The target was the ribosomal silencing factor RsfS from Gammaproteobacteria, a protein that binds the large ribosomal subunit and keeps it from joining the small one. The site comprised a strand surface around target W77 and L79, a helical stretch from D93 to A114, and nearby loops, including K29 to I33. All structures and binding outcomes described here were computed, and none was measured.

Target sequence: MNIEKSIDTILKVLEDNKALDVIVFEVSKLTSISDYMIIASGRSSRQVNSISEKVTEAAKENGLVLLGTEGKKEGDWVLVDLGDIIVHIMHPDTREYYQLEKLWSSVTIEAEQAEKAEQGQ

Starting minibinder (94 residues): MKKKKLIKYLKKKLKELEKLAEKLKDNEEFVESVEKLISPVKRLIRAMEDGEDFDDFDFFDEDDGFGPFNIPARFFLKLIRMFIELAYFLLKNQ

A model of the two together, with the target as the first chain:
């Protein structure tokens, strides 16, 4: 299965369901948990749950691995584990509180700069 | 059984994360993120030791009025592992 097509499929679902502030991080150099982390928001806990259901449906329809979902009951933070891709769908208040994207953004930049230094030889 | 092993695993990983956060104390963003995770994990451990079900525990903290939202317990395990691995990456690239 092509990881790039899998990501495009998930991003399309997020766009079609009006997810907010969608960000993709390539994290394979930072953790063994997954290769990609996608973070998005819904405007409400109800939309967070609805978006997560659409992501799960799309994963099944396209033959993606679906290992599980967590957090659907409350709708504040839903994690959809697709193995190589972890999708975080968050209420904006929860996203602001934890600031995962700020932390991951800074570390991803550091990893890219370290890789460029090696390639510049 | 499963609960006793999970408690031991959580305590071990939490202790490891706290030690790594000390080594990275100058990285304010990392330390702040870790501190937000420590309290609910400790509450989870106490609840499990008191016989509560792990999957049903509400980690909501009301003391700040707009505190952390309920995060499922299995997600905490995944998140702790991610932070530990991130800590090792940050230490390697100092």
């Amino acid at each position: 299965m092509n990881i790039e097509k899998s990501i495009d499929t998930i991003l399309k679902v997020l766009e079609d369901n009006k997810a907010l502030d969608v960000i993709v991080f390539e994290v394979s150099k930072l953790t063994s948990i997954s290769d990609y982390m996608i973070i998005a928001s819904g405007r409400s806990s109800r939309q967070v749950n609805s978006i997560s259901e659409k992501v799960t449906e799309a994963a099944k329809e396209n033959g993606l691995v679906l290992l599980g979902t967590e957090g659907k009951k409350e709708g504040d933070w839903v994690l959809v584990d697709l193995g190589d891709i972890i999708v975080h769908i968050m209420h904006p208040d929860t996203r602001e509180y934890y600031q995962l994207e700020k932390l991951w953004s800074s570390v991803t930049i550091e990893a890219e700069q370290a890789e460029k230094a090696e390639q510049g030889q | 059984m499963k609960k006793k092993k999970l408690i031991k695993y959580l305590k071990k990983k939490l202790k490891e994360l706290e030690k790594l956060a000390e080594k990275l104390k100058d990285n304010e963003e990392f330390v702040e993120s870790v501190e937000k995770l420590i309290s609910p994990v400790k509450r989870l451990i106490r609840a499990m030791e008191d016989g509560e079900d792990f999957d049903d525990f509400d980690f909501f903290d009301e003391d700040d009025g707009f505190g952390p939202f309920n995060i499922p317990a299995r997600f905490f395990l995944k998140l702790i592992r991610m932070f530990i691995e991130l800590a090792y990456f940050l230490l390697k690239n100092q």

Each candidate carried mutations in the binder and was compared with the baseline, the best design up to that point.

## Candidate 1

In F66->K + F69->P + L79->T, loop residue F66 had no stable contact, F69 lay against target D76, D93 and T94, and L79 in helix 3 met target W77. Predicted binding was essentially unchanged. None of the new residues held a contact, and binder F83 and F89 lost target L100 and V107, respectively. The contacts did not explain this tolerance.

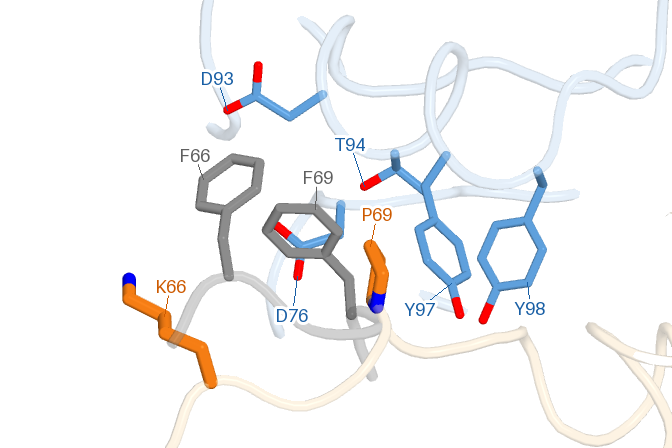
F69->P and F66->K near target D76, D93, T94, Y97 and Y98, with old side chains gray, new ones orange and target residues blue. Each close-up shows one of several predicted models, with close polar atoms joined by dashes; only those that persist from model to model count as bonds in the text.

## Candidate 2

E85->D + L86->Q altered neighbours in helix 3. E85 had hydrogen-bonded to target T31 and S32, and L86 had rested on target L103, W104 and V107. The pair was predicted to leave binding about the same. No reliable pose emerged, however, so this was weak evidence that either position accepted change.

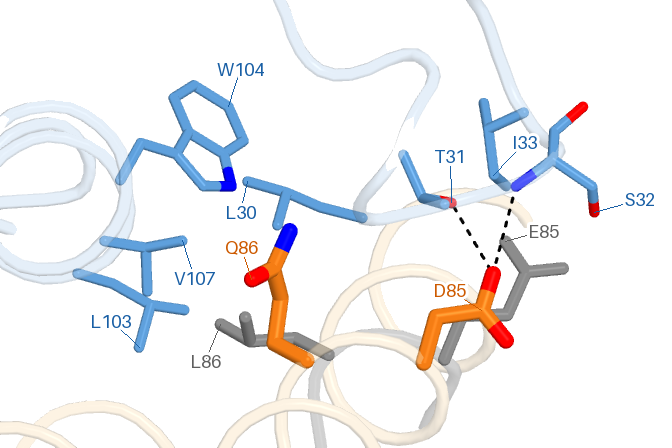
E85->D and L86->Q beside target T31, S32, L103, W104 and V107.

## Candidate 3

P68->G + F69->P + I71->V remodelled the loop before helix 3. P68 had no lasting contact, F69 met target D76, D93 and T94, and I71 met target W77 and Y98. Binding was predicted to hold level. P69 lay on target T94 and Y97, G68 stayed free, and V71 kept both aromatic partners, suggesting that a smaller branched side chain sufficed there.

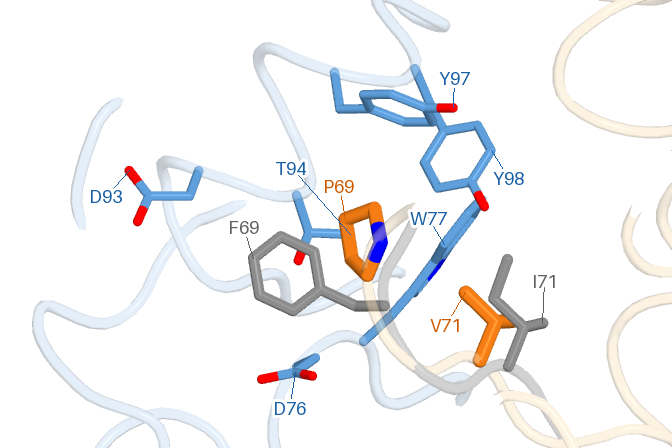
F69->P and I71->V with target W77, T94, Y97 and Y98.

## Candidate 4

F75->W + E85->L replaced a helix 3 ring lying on target W77 and L79, along with the glutamate bonded to target T31 and S32. This was predicted to impair binding, and the binder could not be placed with confidence. Tryptophan may have crowded the strands, and leucine has no side-chain hydrogen-bonding group, but the effects were not separated.

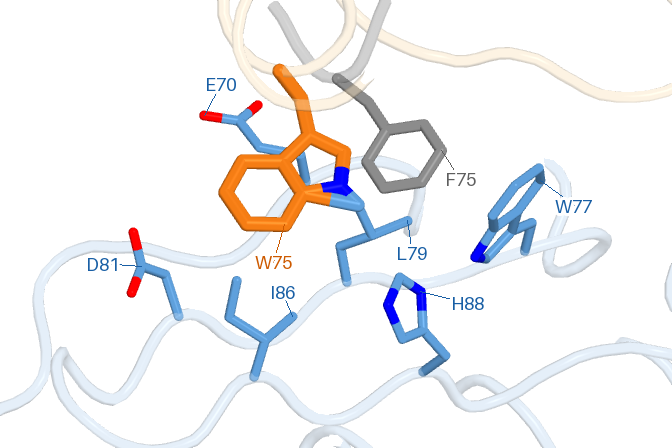
F75->W among target E70, W77, L79 and H88.

## Candidate 5

In F30->K + R74->H + E85->P, F30 had grazed target L103, R74 had formed a salt bridge with target E70, and E85 had engaged target T31 and S32. The combination was predicted to impair binding and gave no dependable pose. Proline probably disturbed helix 3, although a weakened charge pair or lysine beside a nonpolar patch could also have contributed.

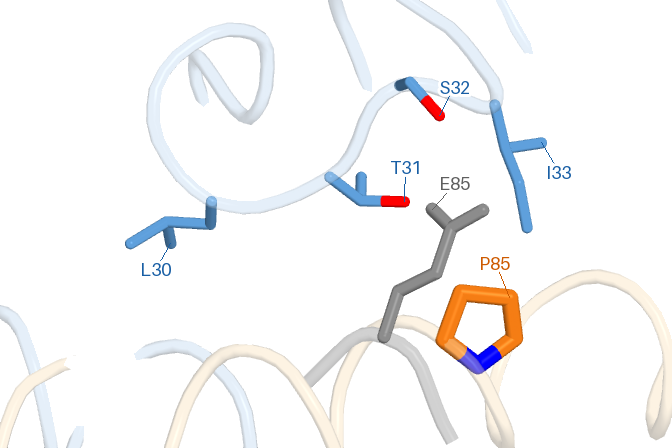
E85->P next to target L30, T31, S32 and I33.

## Candidate 6

L37->F + F66->K changed a helix 2 leucine that only brushed target Y98 and a loop residue without stable contacts. The candidate was predicted to improve binding and became the baseline. F37 reached target W77, Y98 and L100, while K66 stayed free. Binder S33 gained target L103, E85 settled against target S32, and L86 exchanged target V107 for L30. The larger ring plausibly filled an aromatic recess, though it was never tested alone.

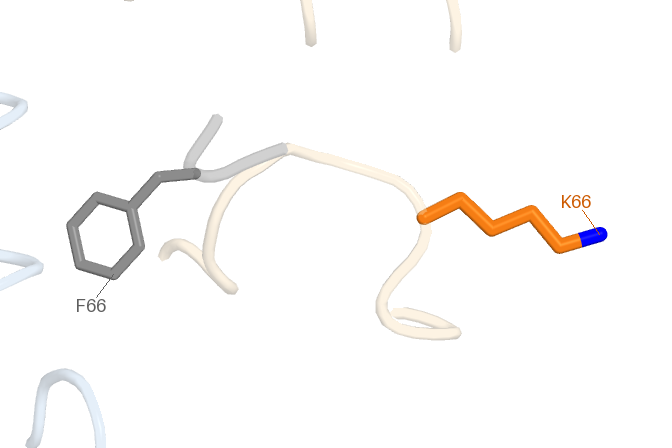
F66->K, with the old binder laid onto the new pose and no target residue close enough to draw.

## Candidate 7

P68->V + P72->G + K78->N removed prolines touching target Y97 and E70, respectively, and a lysine that lay on target I33 and I86 and paired with target D81. Impaired binding was predicted, with no trustworthy pose. Asparagine could not supply the salt bridge, and losing both prolines may have loosened the loop.

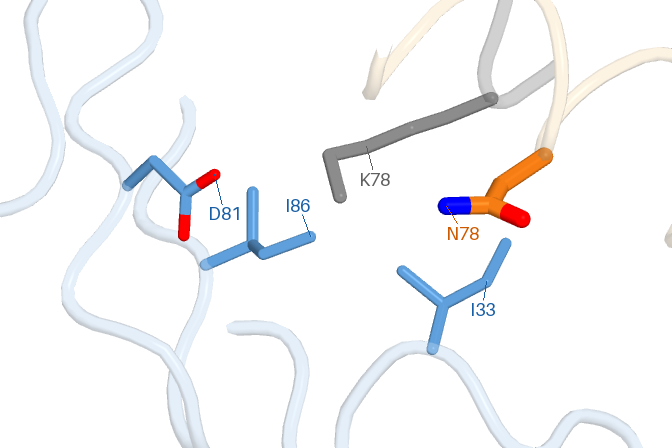
K78->N near target I33, D81 and I86.

## Candidate 8

In E29->D + E62->K + F89->Y, E29 had contacted target K102 and S106, E62 had no steady partner, and F89 had covered target L30, V107, E110 and A111. No appreciable change in binding was predicted. D29 formed a salt bridge to K102 and kept the S106 hydrogen bond, Y89 retained all but E110, and K62 stayed free. Binder R74 lost its packing on target E70. Preserving the acid and the ring apparently preserved their roles.

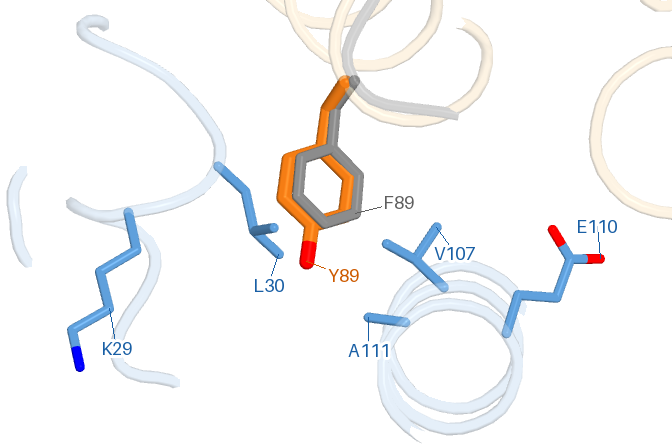
F89->Y with target L30, V107, E110 and A111.

## Candidate 9

K36->Y + F89->I replaced a lysine that lay along target Y97 and Y98, hydrogen-bonding to the Y97 backbone, and the ring spanning target L30, V107, E110 and A111. The mutations were predicted to impair binding, and the pose was uncertain. Isoleucine may have covered less than phenylalanine or tyrosine, or the lysine's bond may have been missed.

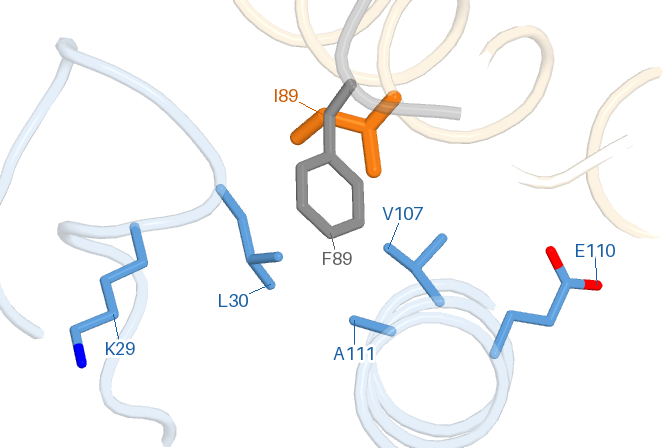
F89->I facing target L30, V107, E110 and A111.

## Candidate 10

In D26->R + S33->I + F75->I, loop residue D26 had no stable contact, S33 touched target L103, and F75 lay on target W77, L79 and H88. This set was predicted to improve binding greatly and became the baseline. Binder I33 met target K102 and L103, I75 met target E70, W77 and L79, and R26 stayed free. Binder K78 gained target L79, while E29 lost its bond to target S106 and E85 its packing on target S32. More nonpolar surface at 33 and a compact fit at 75 were both plausible causes.

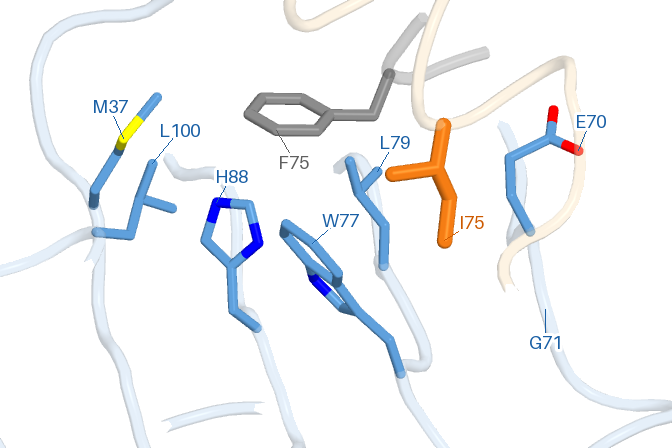
F75->I among target E70, W77, L79 and H88.

## Candidate 11

F69->P + R74->K + E85->D changed a phenylalanine by then without steady contacts, an arginine against target E70, and the glutamate bonded to target T31 and S32. Together they were predicted to impair binding. P69 met target T94 and made a backbone hydrogen bond to target Y98, and K74 kept E70. D85 retained bonds to T31 and the S32 backbone but lost the other S32 bond. Binder L79 gained target L100, and M82 lost target T31. Aspartate's shorter reach may have mattered, although candidate 2 had shown no penalty in an uncertain pose.

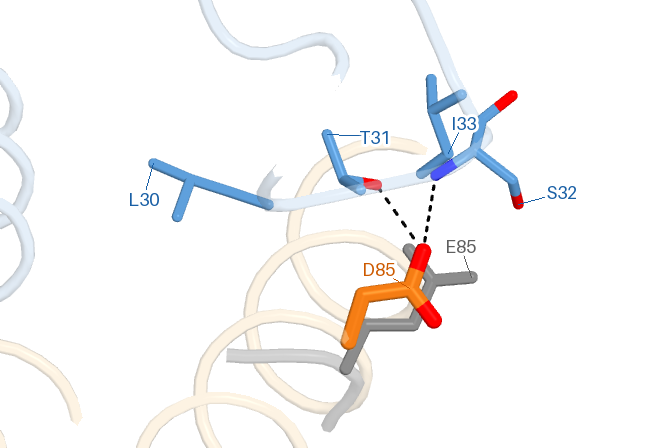
E85->D beside target T31 and S32.

## Candidate 12

In F69->Q + R81->T + E85->H, F69 was unengaged, R81 skimmed target S32 and I33, and E85 bonded to target T31 and S32. This candidate was predicted to impair binding. Q69 grazed target Y98 and T81 rested on target I33. H85 held T31 but made no bond to S32, and binder M82 lost target T31. Histidine probably could not reproduce the carboxylate's several bonds.

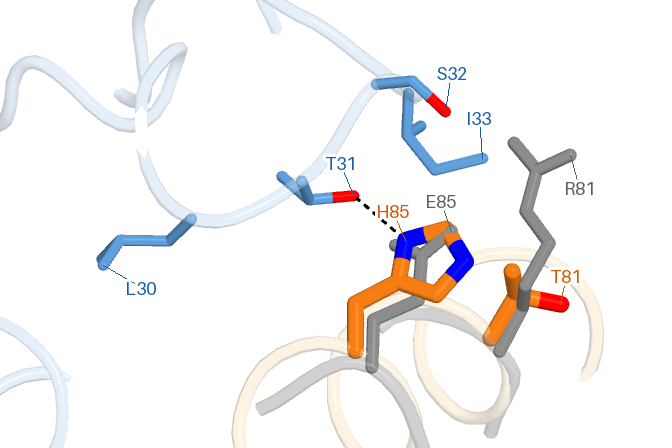
E85->H and R81->T near target T31, S32 and I33.

## Candidate 13

F83->Y + N93->L altered a ring seated on target L100 and L103 and an asparagine in marginal contact with target A114. The pair was predicted to impair binding severely, and no credible pose was found. Burying a hydroxyl against the leucines was a likely cost, though N93->L could not be excluded.

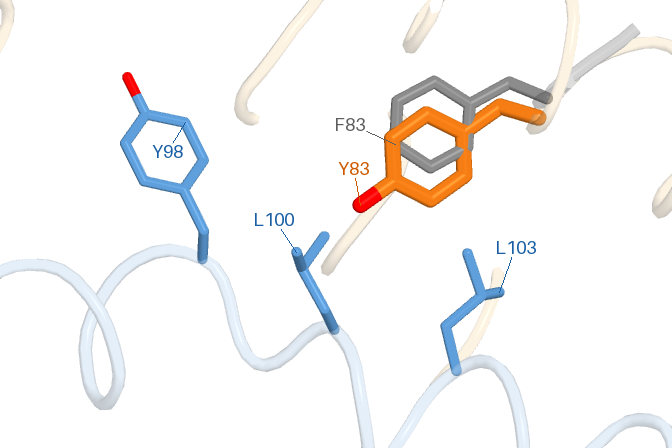
F83->Y with target Y98, L100 and L103.

## Candidate 14

F69->A + E85->N replaced the unengaged loop phenylalanine and the glutamate bonded to target T31 and S32. The prediction was for impaired binding. A69 touched target D76, N85 lay on T31 without hydrogen bonds, and binder M82 lost target T31 and I33. The shorter, neutral amide seemed unable to anchor the target loop.

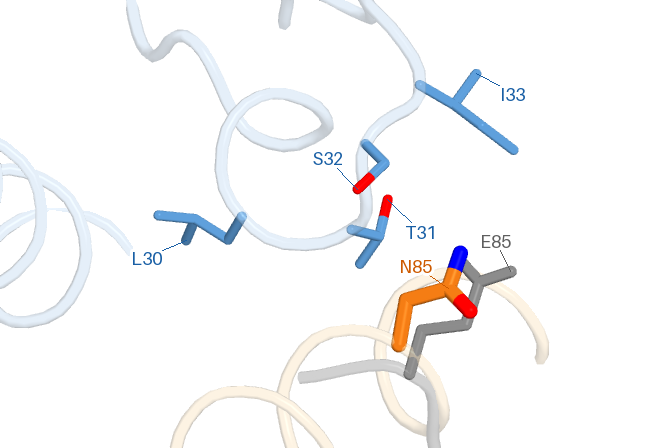
E85->N next to target T31, S32 and I33.

## Candidate 15

P40->L + F69->P + F76->L changed residues in helix 2, the loop and helix 3, none with a steady target contact. The mutations were predicted to improve binding and were carried forward. L40 reached target Y98, P69 lay on target T94 and Y97 with a backbone bond to Y98, and L76 stayed free. Binder E29 regained its bond to target S106 and L79 gained target L100, while K36 lost target Y98 and M82 lost target T31. Leucine may have both steadied helix 2 and helped cover Y98. F69->P had appeared earlier without a gain, so its share was unclear.

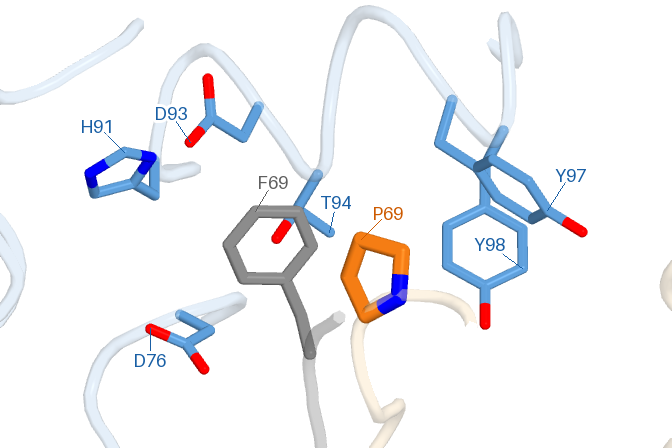
F69->P near target T94, Y97 and Y98.

## Candidate 16

F37->Q + F89->E replaced rings lying on target W77 and Y98, and on target L30, V107 and A111, respectively. This was predicted to impair binding sharply. Q37 only brushed Y98, E89 kept just L30, and binder R81 lost target I33. Polar side chains appeared to be poor covers for these hydrophobic patches, though the cost could not be apportioned.

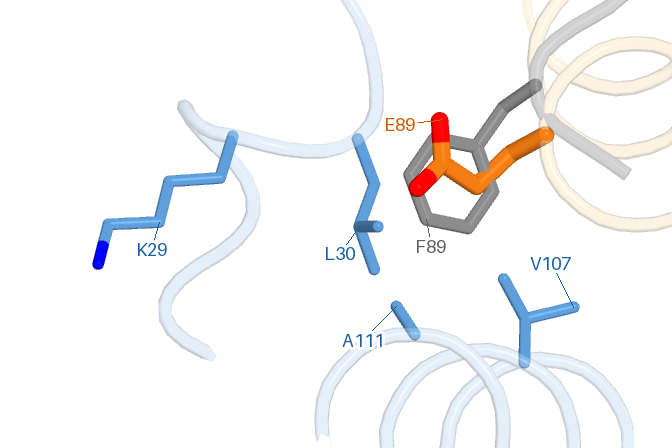
F89->E with target K29, L30, V107 and A111.

## Candidate 17

In D58->H + F83->M, D58 sat near the like-charged target E74, and F83 covered target L100 and L103. The candidate was predicted to impair binding. H58 hydrogen-bonded to E74, but M83 kept only L103. Binder E29 lost its bond to target S106, and F89 lost target A111. The lost packing presumably outweighed any relief of repulsion.

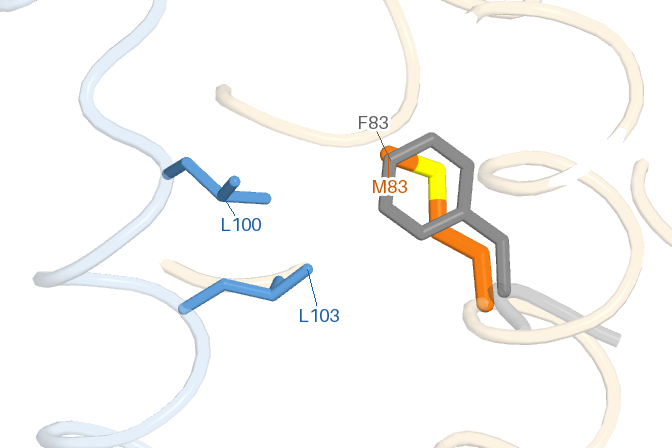
F83->M against target L100 and L103.

## Candidate 18

E29->H + I33->Q + L40->M altered helix 2, where E29 had bonded to target K102 and S106, I33 had covered target Q99, K102 and L103, and L40 had met target Y98. These mutations were predicted to impair binding. H29 held no contact, Q33 kept only L103, and M40 grazed Y98. Binder L79 and F83 lost target L100, and L86 traded target L103 for L30, suggesting that a looser helix 2 also unsettled helix 3.

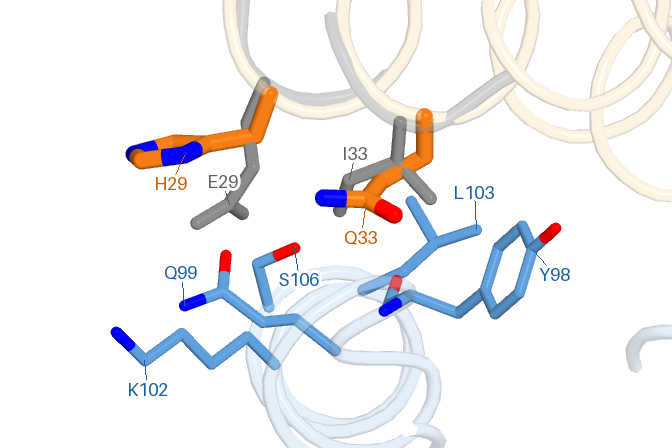
I33->Q and E29->H near target Q99, K102, L103 and S106.

## Resulting design

Candidate 15 was the best overall, with a confidently modelled interface and much better predicted binding than the start. It carried D26->R + S33->I + L37->F + P40->L + F66->K + F69->P + F75->I + F76->L.

Final sequence: MKKKKLIKYLKKKLKELEKLAEKLKRNEEFVEIVEKFISLVKRLIRAMEDGEDFDDFDFFDEDDGKGPPNIPARILLKLIRMFIELAYFLLKNQ

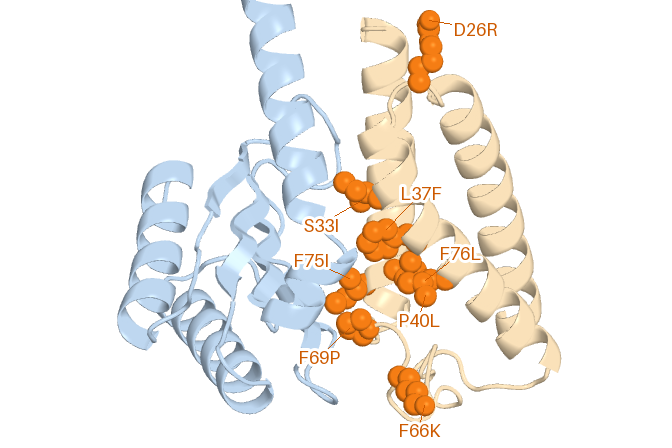
The final complex, with the target pale blue, the binder pale orange and side chains that differ from the start as orange spheres.

The predictions favored broad nonpolar coverage from two binder helices, with the caveat that every mutation was tested alongside others. Helix 2 did best with isoleucine at 33 against target K102 and L103, phenylalanine at 37 against target W77 and Y98, and leucine at 40 against Y98. On helix 3, they favored isoleucine at 75 over the target strands, phenylalanine at 83 on target L100 and L103, and phenylalanine or tyrosine at 89 across target L30, V107 and A111. Binder M82 and L86 completed this surface around target W104.

The favored polar anchors were glutamate at 85 for target T31 and S32, and an acid at 29 for target K102 and S106. The best design also kept binder K36 bonded to the target Y97 backbone and K78 paired with target D81. The predictions argued against designs that put polar side chains at 33, 37 or 83, shrank or charged the ring at 89, introduced tryptophan at 75, or replaced E85.